Side-chain changes in a nanobody against a CHCH domain-containing protein

The target was a CHCH domain-containing protein from Metakinetoplastina.

Target sequence: MVFSMDSNICDEEVTTWRKCIERNLGDHKLEKKCSAELALFDRCIASWRLNGAKEVKIKGESEGEPPPQCAALSCLIGTCLRNTDYDFSRCKVPMQYFKHCVKSFYGSEYVV

Starting nanobody, numbered sequentially along the chain: QVQLQESGGGLVQPGGSLRLSCAASGFTFGFPFSSWVRQAPGEGREWVSSILLFGGQTYYADSVKGRFTIARDNVKNTLYLLMDSLKSDDTAVYYCARGWDGIELEGASWGQGTQVTVSS

The two are predicted to dock like this:
């Protein structure tokens, strides 16, 4: 048990953010409607990184998988794509948010 | 850095089958999509198929629906494209890619490609 500190890091903030994205999926104002939730996530990540996070490994990092906290955001990409009949341009925000989540945990060296 | 290597291409008769593989190594990325893209001589790249990492949802271009199957083996970190009922129009270099958006593949990591030739 233990604390998989790396697997629980900012989990509440990601969950709140994910729920907002889910409620507003397909809405052109999604970014505006979920900006507060994103800001809370960003602040949590900044605090985590300020407190010496460089020595903590996130589960999945060494296997090329996304952080566990970000996995549900990938499911929302799939939901968006099904709902729009594969119109990827209408699902760019969920994709950008998933990328942002991954970059936040793994750092810029892992994200192009 | 990330490395993708395709294999399994070759010469096959119309109506035949091939299985393409894409082995991945050196990944520390969380790309949500793995994709196959092909390029025929003198043509631009054409998206073929994608699989979304979580949930396993698959997507296919209309030109290959019902004939091609994308699959992933997480233990071997390998992506597959099972190609059945091959036609001459399927002749192309096939690339695997991992990316953020599945089809446009901006910022994706790409393999070197494997040649598939469908000829009688």

All structures and outcomes were computed rather than measured, with each effect judged by comparing predicted interfaces.

1. The first step combined Phe54Ser in the nanobody's CDR2 loop with Ile103Val in CDR3. Phe54 had rested against target Pro66 and Ser74, and Ile103 against target Phe88. The variant ranked better than the start and became the current lead. Ser54 only grazed target Ser74 and Cys75, while Val103 still met Phe88. A small polar residue may have suited the surroundings of Ser74, though either change could have brought the gain.

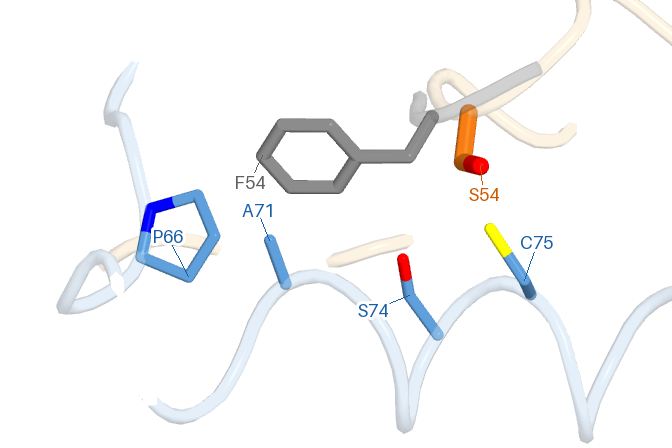
Phe54Ser near target Pro66, Ser74 and Cys75, with the old side chain gray, the new one orange and target residues blue. Dashes in these pictures mark polar contacts in a single prediction; the text counts only contacts that most of the models share.

2. Phe33His in CDR1 came with Gly107Arg in CDR3. Phe33 had nestled among target Ile77, Leu81, Phe88 and Met95, whereas Gly107 had scarcely reached target Val112. The pair ranked far worse than the current lead, and no reliable binding pose emerged. Polar histidine probably suited that hydrophobic patch poorly, although the bulky arginine may also have interfered.

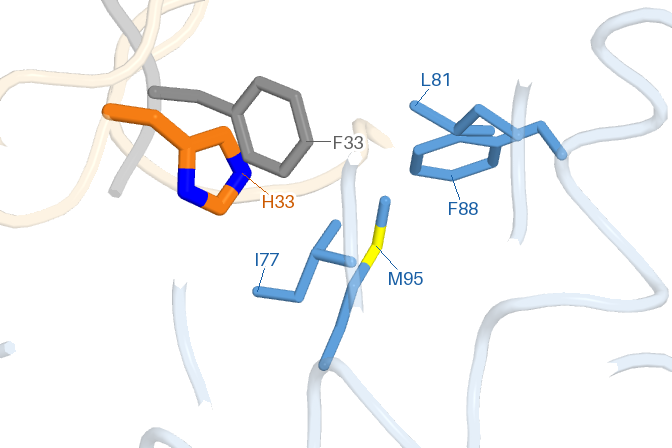
Phe33His among target Ile77, Leu81, Phe88 and Met95.

3. In CDR3, Asp101Met accompanied the reversal Val103Ile. Asp101 had formed a salt bridge with target Lys92 and touched Met95, and Val103 had contacted target Phe88. This design ranked far worse and could not be placed with confidence. Since the starting design had accommodated isoleucine, replacing the charged aspartate seemed the likelier cause.

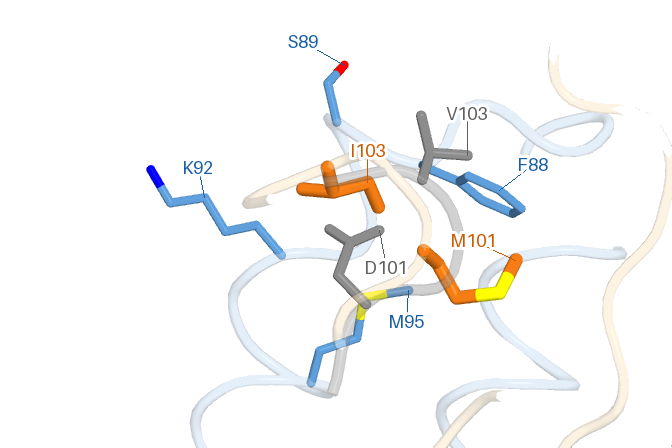
Asp101Met and Val103Ile beside target Phe88, Lys92 and Met95.

4. Trp100Ser changed a CDR3 residue that had lain across target Phe98, Lys99, Val102 and Val111. The result ranked far worse, with its position on the target uncertain. Serine presumably could not replace the broad nonpolar surface of the indole ring.

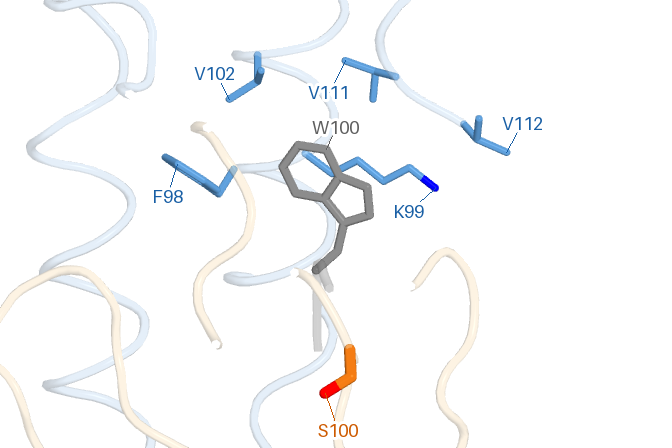
Trp100Ser, laid onto the earlier design's pose, near target Phe98, Lys99, Val102 and Val111.

5. The next step paired Gln57Arg in CDR2 with Val103Leu. Gln57 had leaned on target Arg82 and hydrogen-bonded to Tyr86, while Val103 had touched target Phe88. Together the changes ranked far worse and yielded no dependable pose. Repulsion between the new arginine and target Arg82 was a plausible cause, but leucine's different branching could have contributed.

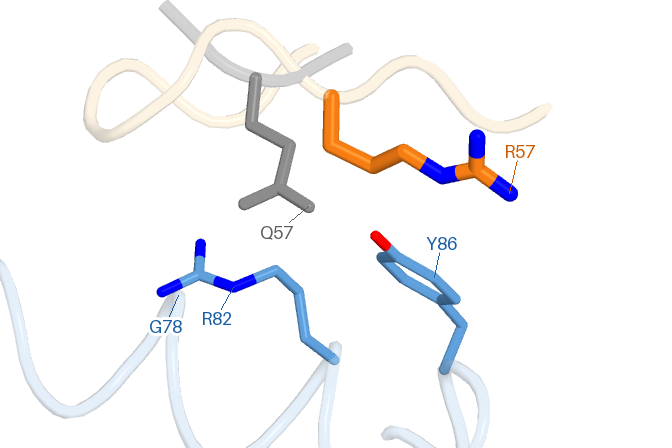
Gln57Arg beside target Gly78, Arg82 and Tyr86.

6. Thr28Ser and Pro32Asn both altered CDR1, where Thr28 had contacted target Glu63 and Pro32 had sat against target Ile77 and Phe98. The variant ranked far worse, and its contacts could not be trusted. Losing proline may have loosened the loop and put a polar amide against hydrophobic side chains, although neither change was tested alone.

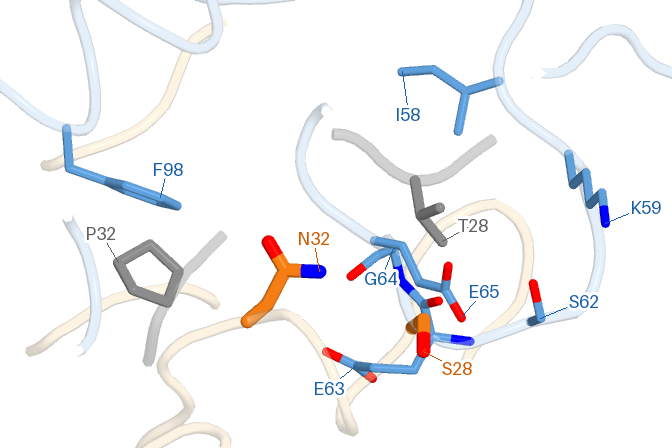
Pro32Asn and Thr28Ser, laid onto the earlier design's pose, near target Glu63, Gly64 and Phe98.

7. Tyr59Asn replaced a CDR2 ring that had touched target Leu81, Tyr86 and Phe88. It ranked worse. Asn59 still reached Tyr86 and Phe88 but not Leu81, and binder Asp101 lost its salt bridge to target Lys92. The larger ring apparently covered this patch more fully.

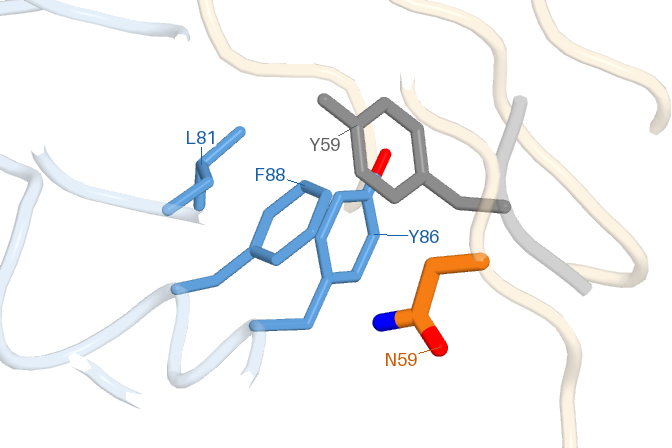
Tyr59Asn against target Leu81, Tyr86 and Phe88.

8. Gly26Lys in CDR1 was combined with Trp100Tyr. Gly26 had shared a backbone hydrogen bond with target Glu61, and Trp100 had covered target Phe98, Lys99, Val102 and Val111. The combination ranked far worse. Neither new residue held a steady contact, and the bridge from binder Asp101 to target Lys92 disappeared. Tyrosine may have been too small, or the loop may have needed glycine's flexibility.

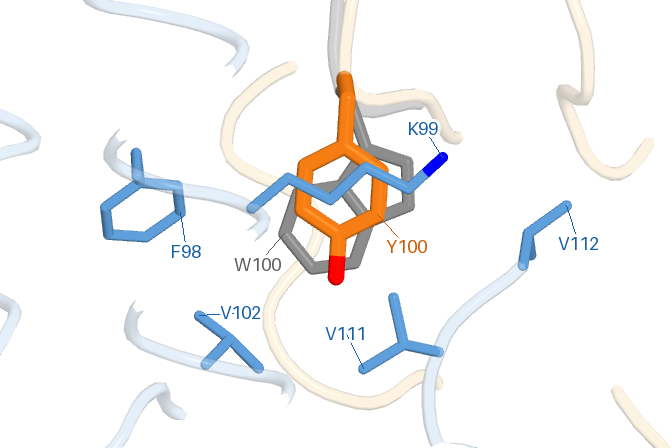
Trp100Tyr near target Phe98, Lys99, Val102 and Val111.

9. Thr28Leu and Gln57Glu were made together. Thr28 had touched target Glu63, and Gln57 had engaged target Arg82 and Tyr86. Ranking better, this design became the current lead. Glu57 kept those contacts and added a salt bridge to Arg82, while Leu28 brushed target Glu63 and Gly64. Binder Asp101 lost its bridge to target Lys92. Charge pairing with Arg82 would explain both this result and step 5, though neither isolated position 57.

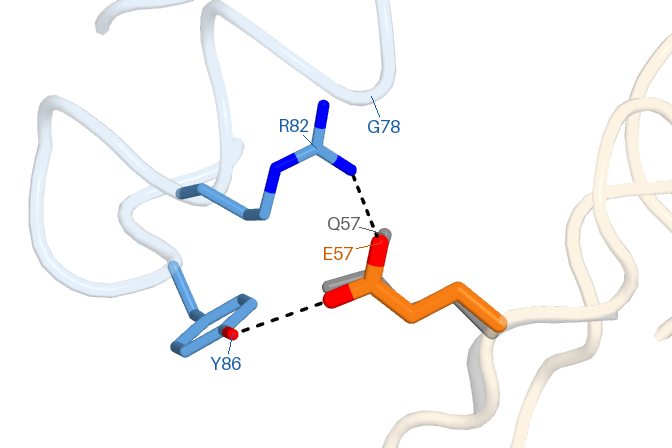
Gln57Glu beside target Gly78, Arg82 and Tyr86.

10. Val103Trp enlarged the side chain resting on target Phe88. The design ranked far worse than the current lead. Trp103 reached target Phe88, Lys92 and Met95, but binder Phe33 lost contact with Phe88. The large ring probably gained its contacts by disturbing more valuable packing nearby.

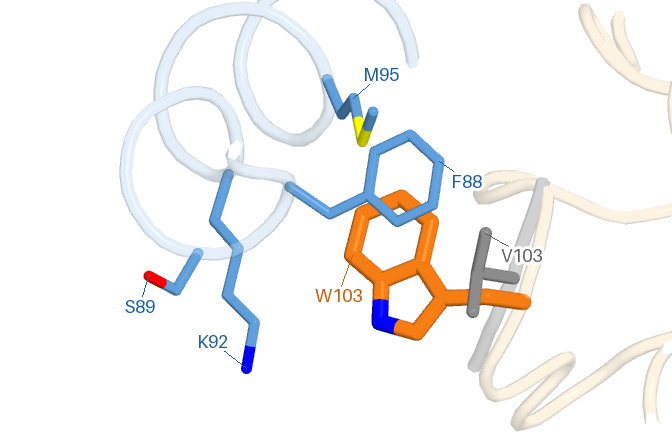
Val103Trp near target Phe88, Lys92 and Met95.

11. Phe33Asp put a carboxylate where the ring had met target Ile77, Leu81, Phe88 and Met95. It ranked far worse. The nanobody shifted, bringing its Asp33 and Trp47 against target Tyr86, while its Ser54 and Glu57 lost hydrogen bonds and its Tyr59 left target Leu81. The cost of burying a charge in a hydrophobic patch likely drove the rearrangement.

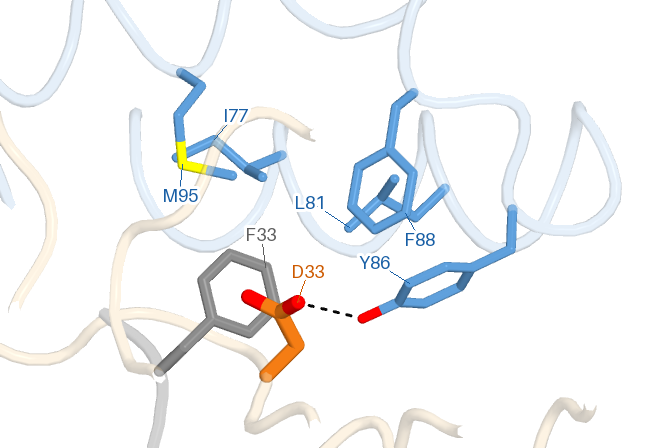
Phe33Asp with target Ile77, Leu81, Tyr86, Phe88 and Met95.

12. Glu104Asp shortened a CDR3 side chain that had formed a salt bridge with target Lys92. This change ranked better and was carried into the current lead. Asp104 kept the bridge, binder Asp101 regained its own to the same lysine, and binder Leu28 settled against target Gly64. The shorter acid may have let both carboxylates gather around Lys92.

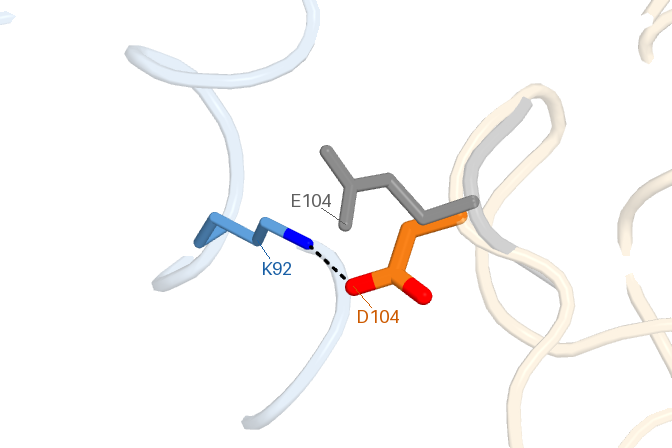
Glu104Asp beside target Lys92.

13. Leu52Tyr altered a CDR2 residue in light contact with target Ser74, Ile77 and Gly78. The variant ranked far worse, without a credible pose. There was probably too little room beside the target helix for a rigid aromatic ring, since light contact need not mean spare space.

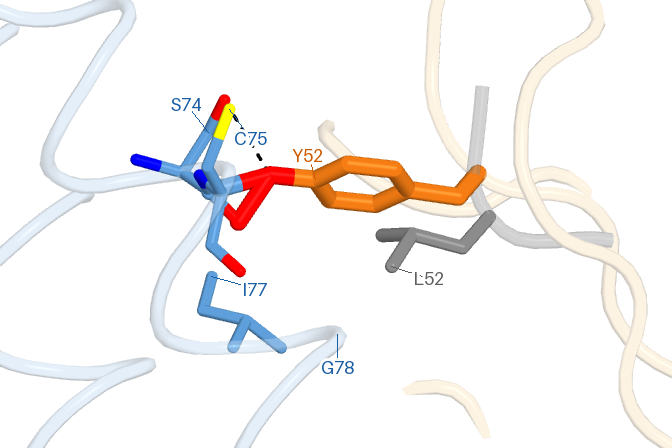
Leu52Tyr near target Ser74, Ile77 and Gly78.

14. Gly30Met in CDR1 was joined by Asp101Trp. Gly30 had skimmed target Gly64, Glu65, Pro66 and Phe98, while Asp101 had bridged to target Lys92 and touched Met95. The pair ranked far worse. Met30 met target Gly64, which binder Leu28 no longer packed against, and Trp101 spread over target Lys92, Met95, Gln96 and Lys99 without a salt bridge. Crowding, the lost charge or both may have been responsible.

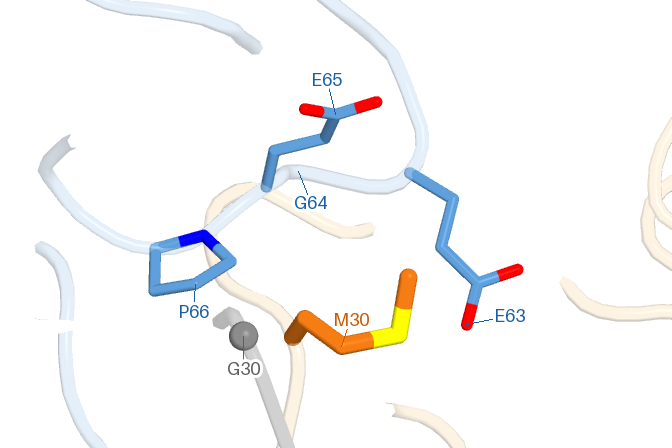
Gly30Met beside target Glu63, Gly64, Glu65 and Pro66.

15. Pro32Arg replaced the proline lying against target Ile77 and Phe98. It ranked far worse, leaving the binding geometry unresolved. As step 6 had suggested, this site seemed to favor a compact, rigid, nonpolar residue.

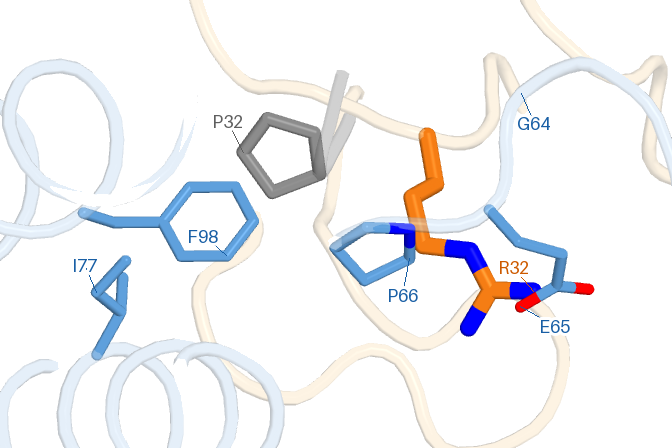
Pro32Arg near target Pro66, Ile77 and Phe98.

16. Phe29Val trimmed a CDR1 side chain that had leaned on target Tyr110. The ranking was essentially unchanged, so the current lead kept Phe29. Val29 touched target Tyr110 and Val111, and binder Ser54 gained packing against target Ser74. A smaller hydrophobic residue appeared sufficient here.

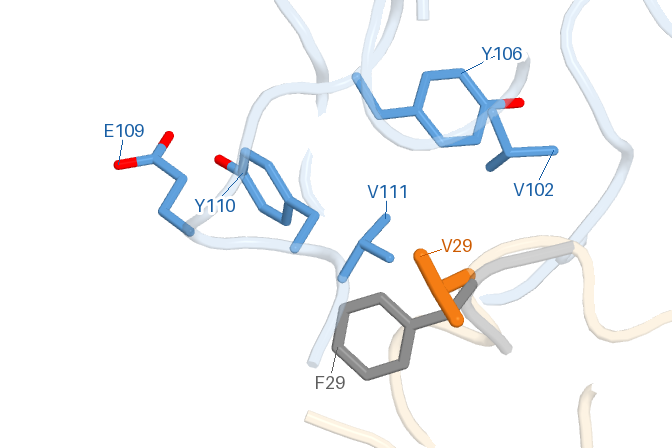
Phe29Val beside target Tyr110 and Val111.

17. Glu57Met was paired with Trp100Leu. Glu57 had formed a salt bridge with target Arg82, and Trp100 had spanned target Phe98, Lys99, Val102 and Val111. This variant ranked far worse and had no convincing placement. Losing either the charge pair or the broad ring could have accounted for the fall.

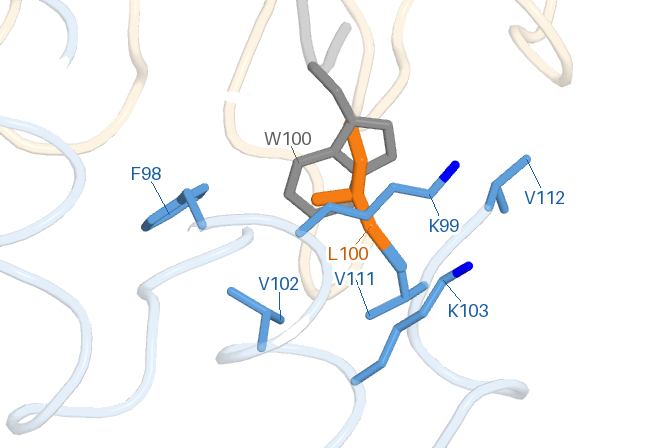
Trp100Leu near target Phe98, Lys99, Val102 and Val111.

The best design overall came from step 12 and carried Thr28Leu, Phe54Ser, Gln57Glu, Ile103Val and Glu104Asp. It ranked far better than the start, and its interface was predicted with confidence.

Final sequence: QVQLQESGGGLVQPGGSLRLSCAASGFLFGFPFSSWVRQAPGEGREWVSSILLSGGETYYADSVKGRFTIARDNVKNTLYLLMDSLKSDDTAVYYCARGWDGVDLEGASWGQGTQVTVSS

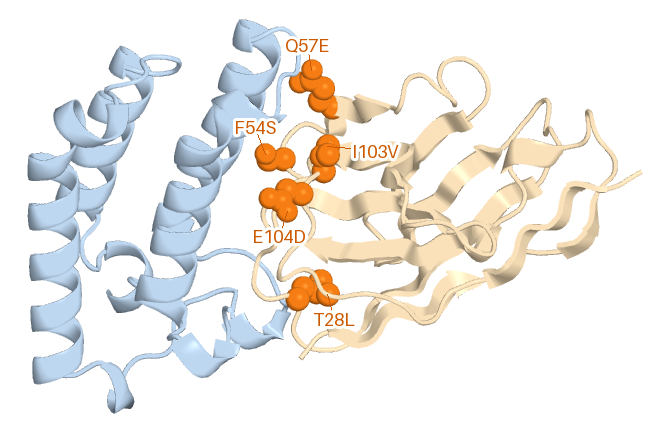
The whole final complex, with the target pale blue, the binder pale orange and side chains that differ from the start as orange spheres.

The predictions favored a binder with a hydrophobic center: Pro32 against target Ile77 and Phe98, Phe33 among target Ile77, Leu81, Phe88 and Met95, and Trp100 across target Phe98, Lys99, Val102 and Val111. An aromatic Tyr59 and a compact Val103 on the binder completed the packing around target Phe88, while position 29 accepted phenylalanine or valine. Around that center, the favored design matched target Arg82 with Glu57, target Lys92 with Asp101 and Asp104, and target Ser74 with a hydrogen bond from Ser54.

On the binder, the predictions disfavored polar or charged residues at 32 and 33, smaller side chains at 59 and 100, and large rings at 52 and 103. Less certainly, because the evidence came from paired changes, they also argued against giving up the acids at 57 and 101 or the glycines at 26, 30 and 107.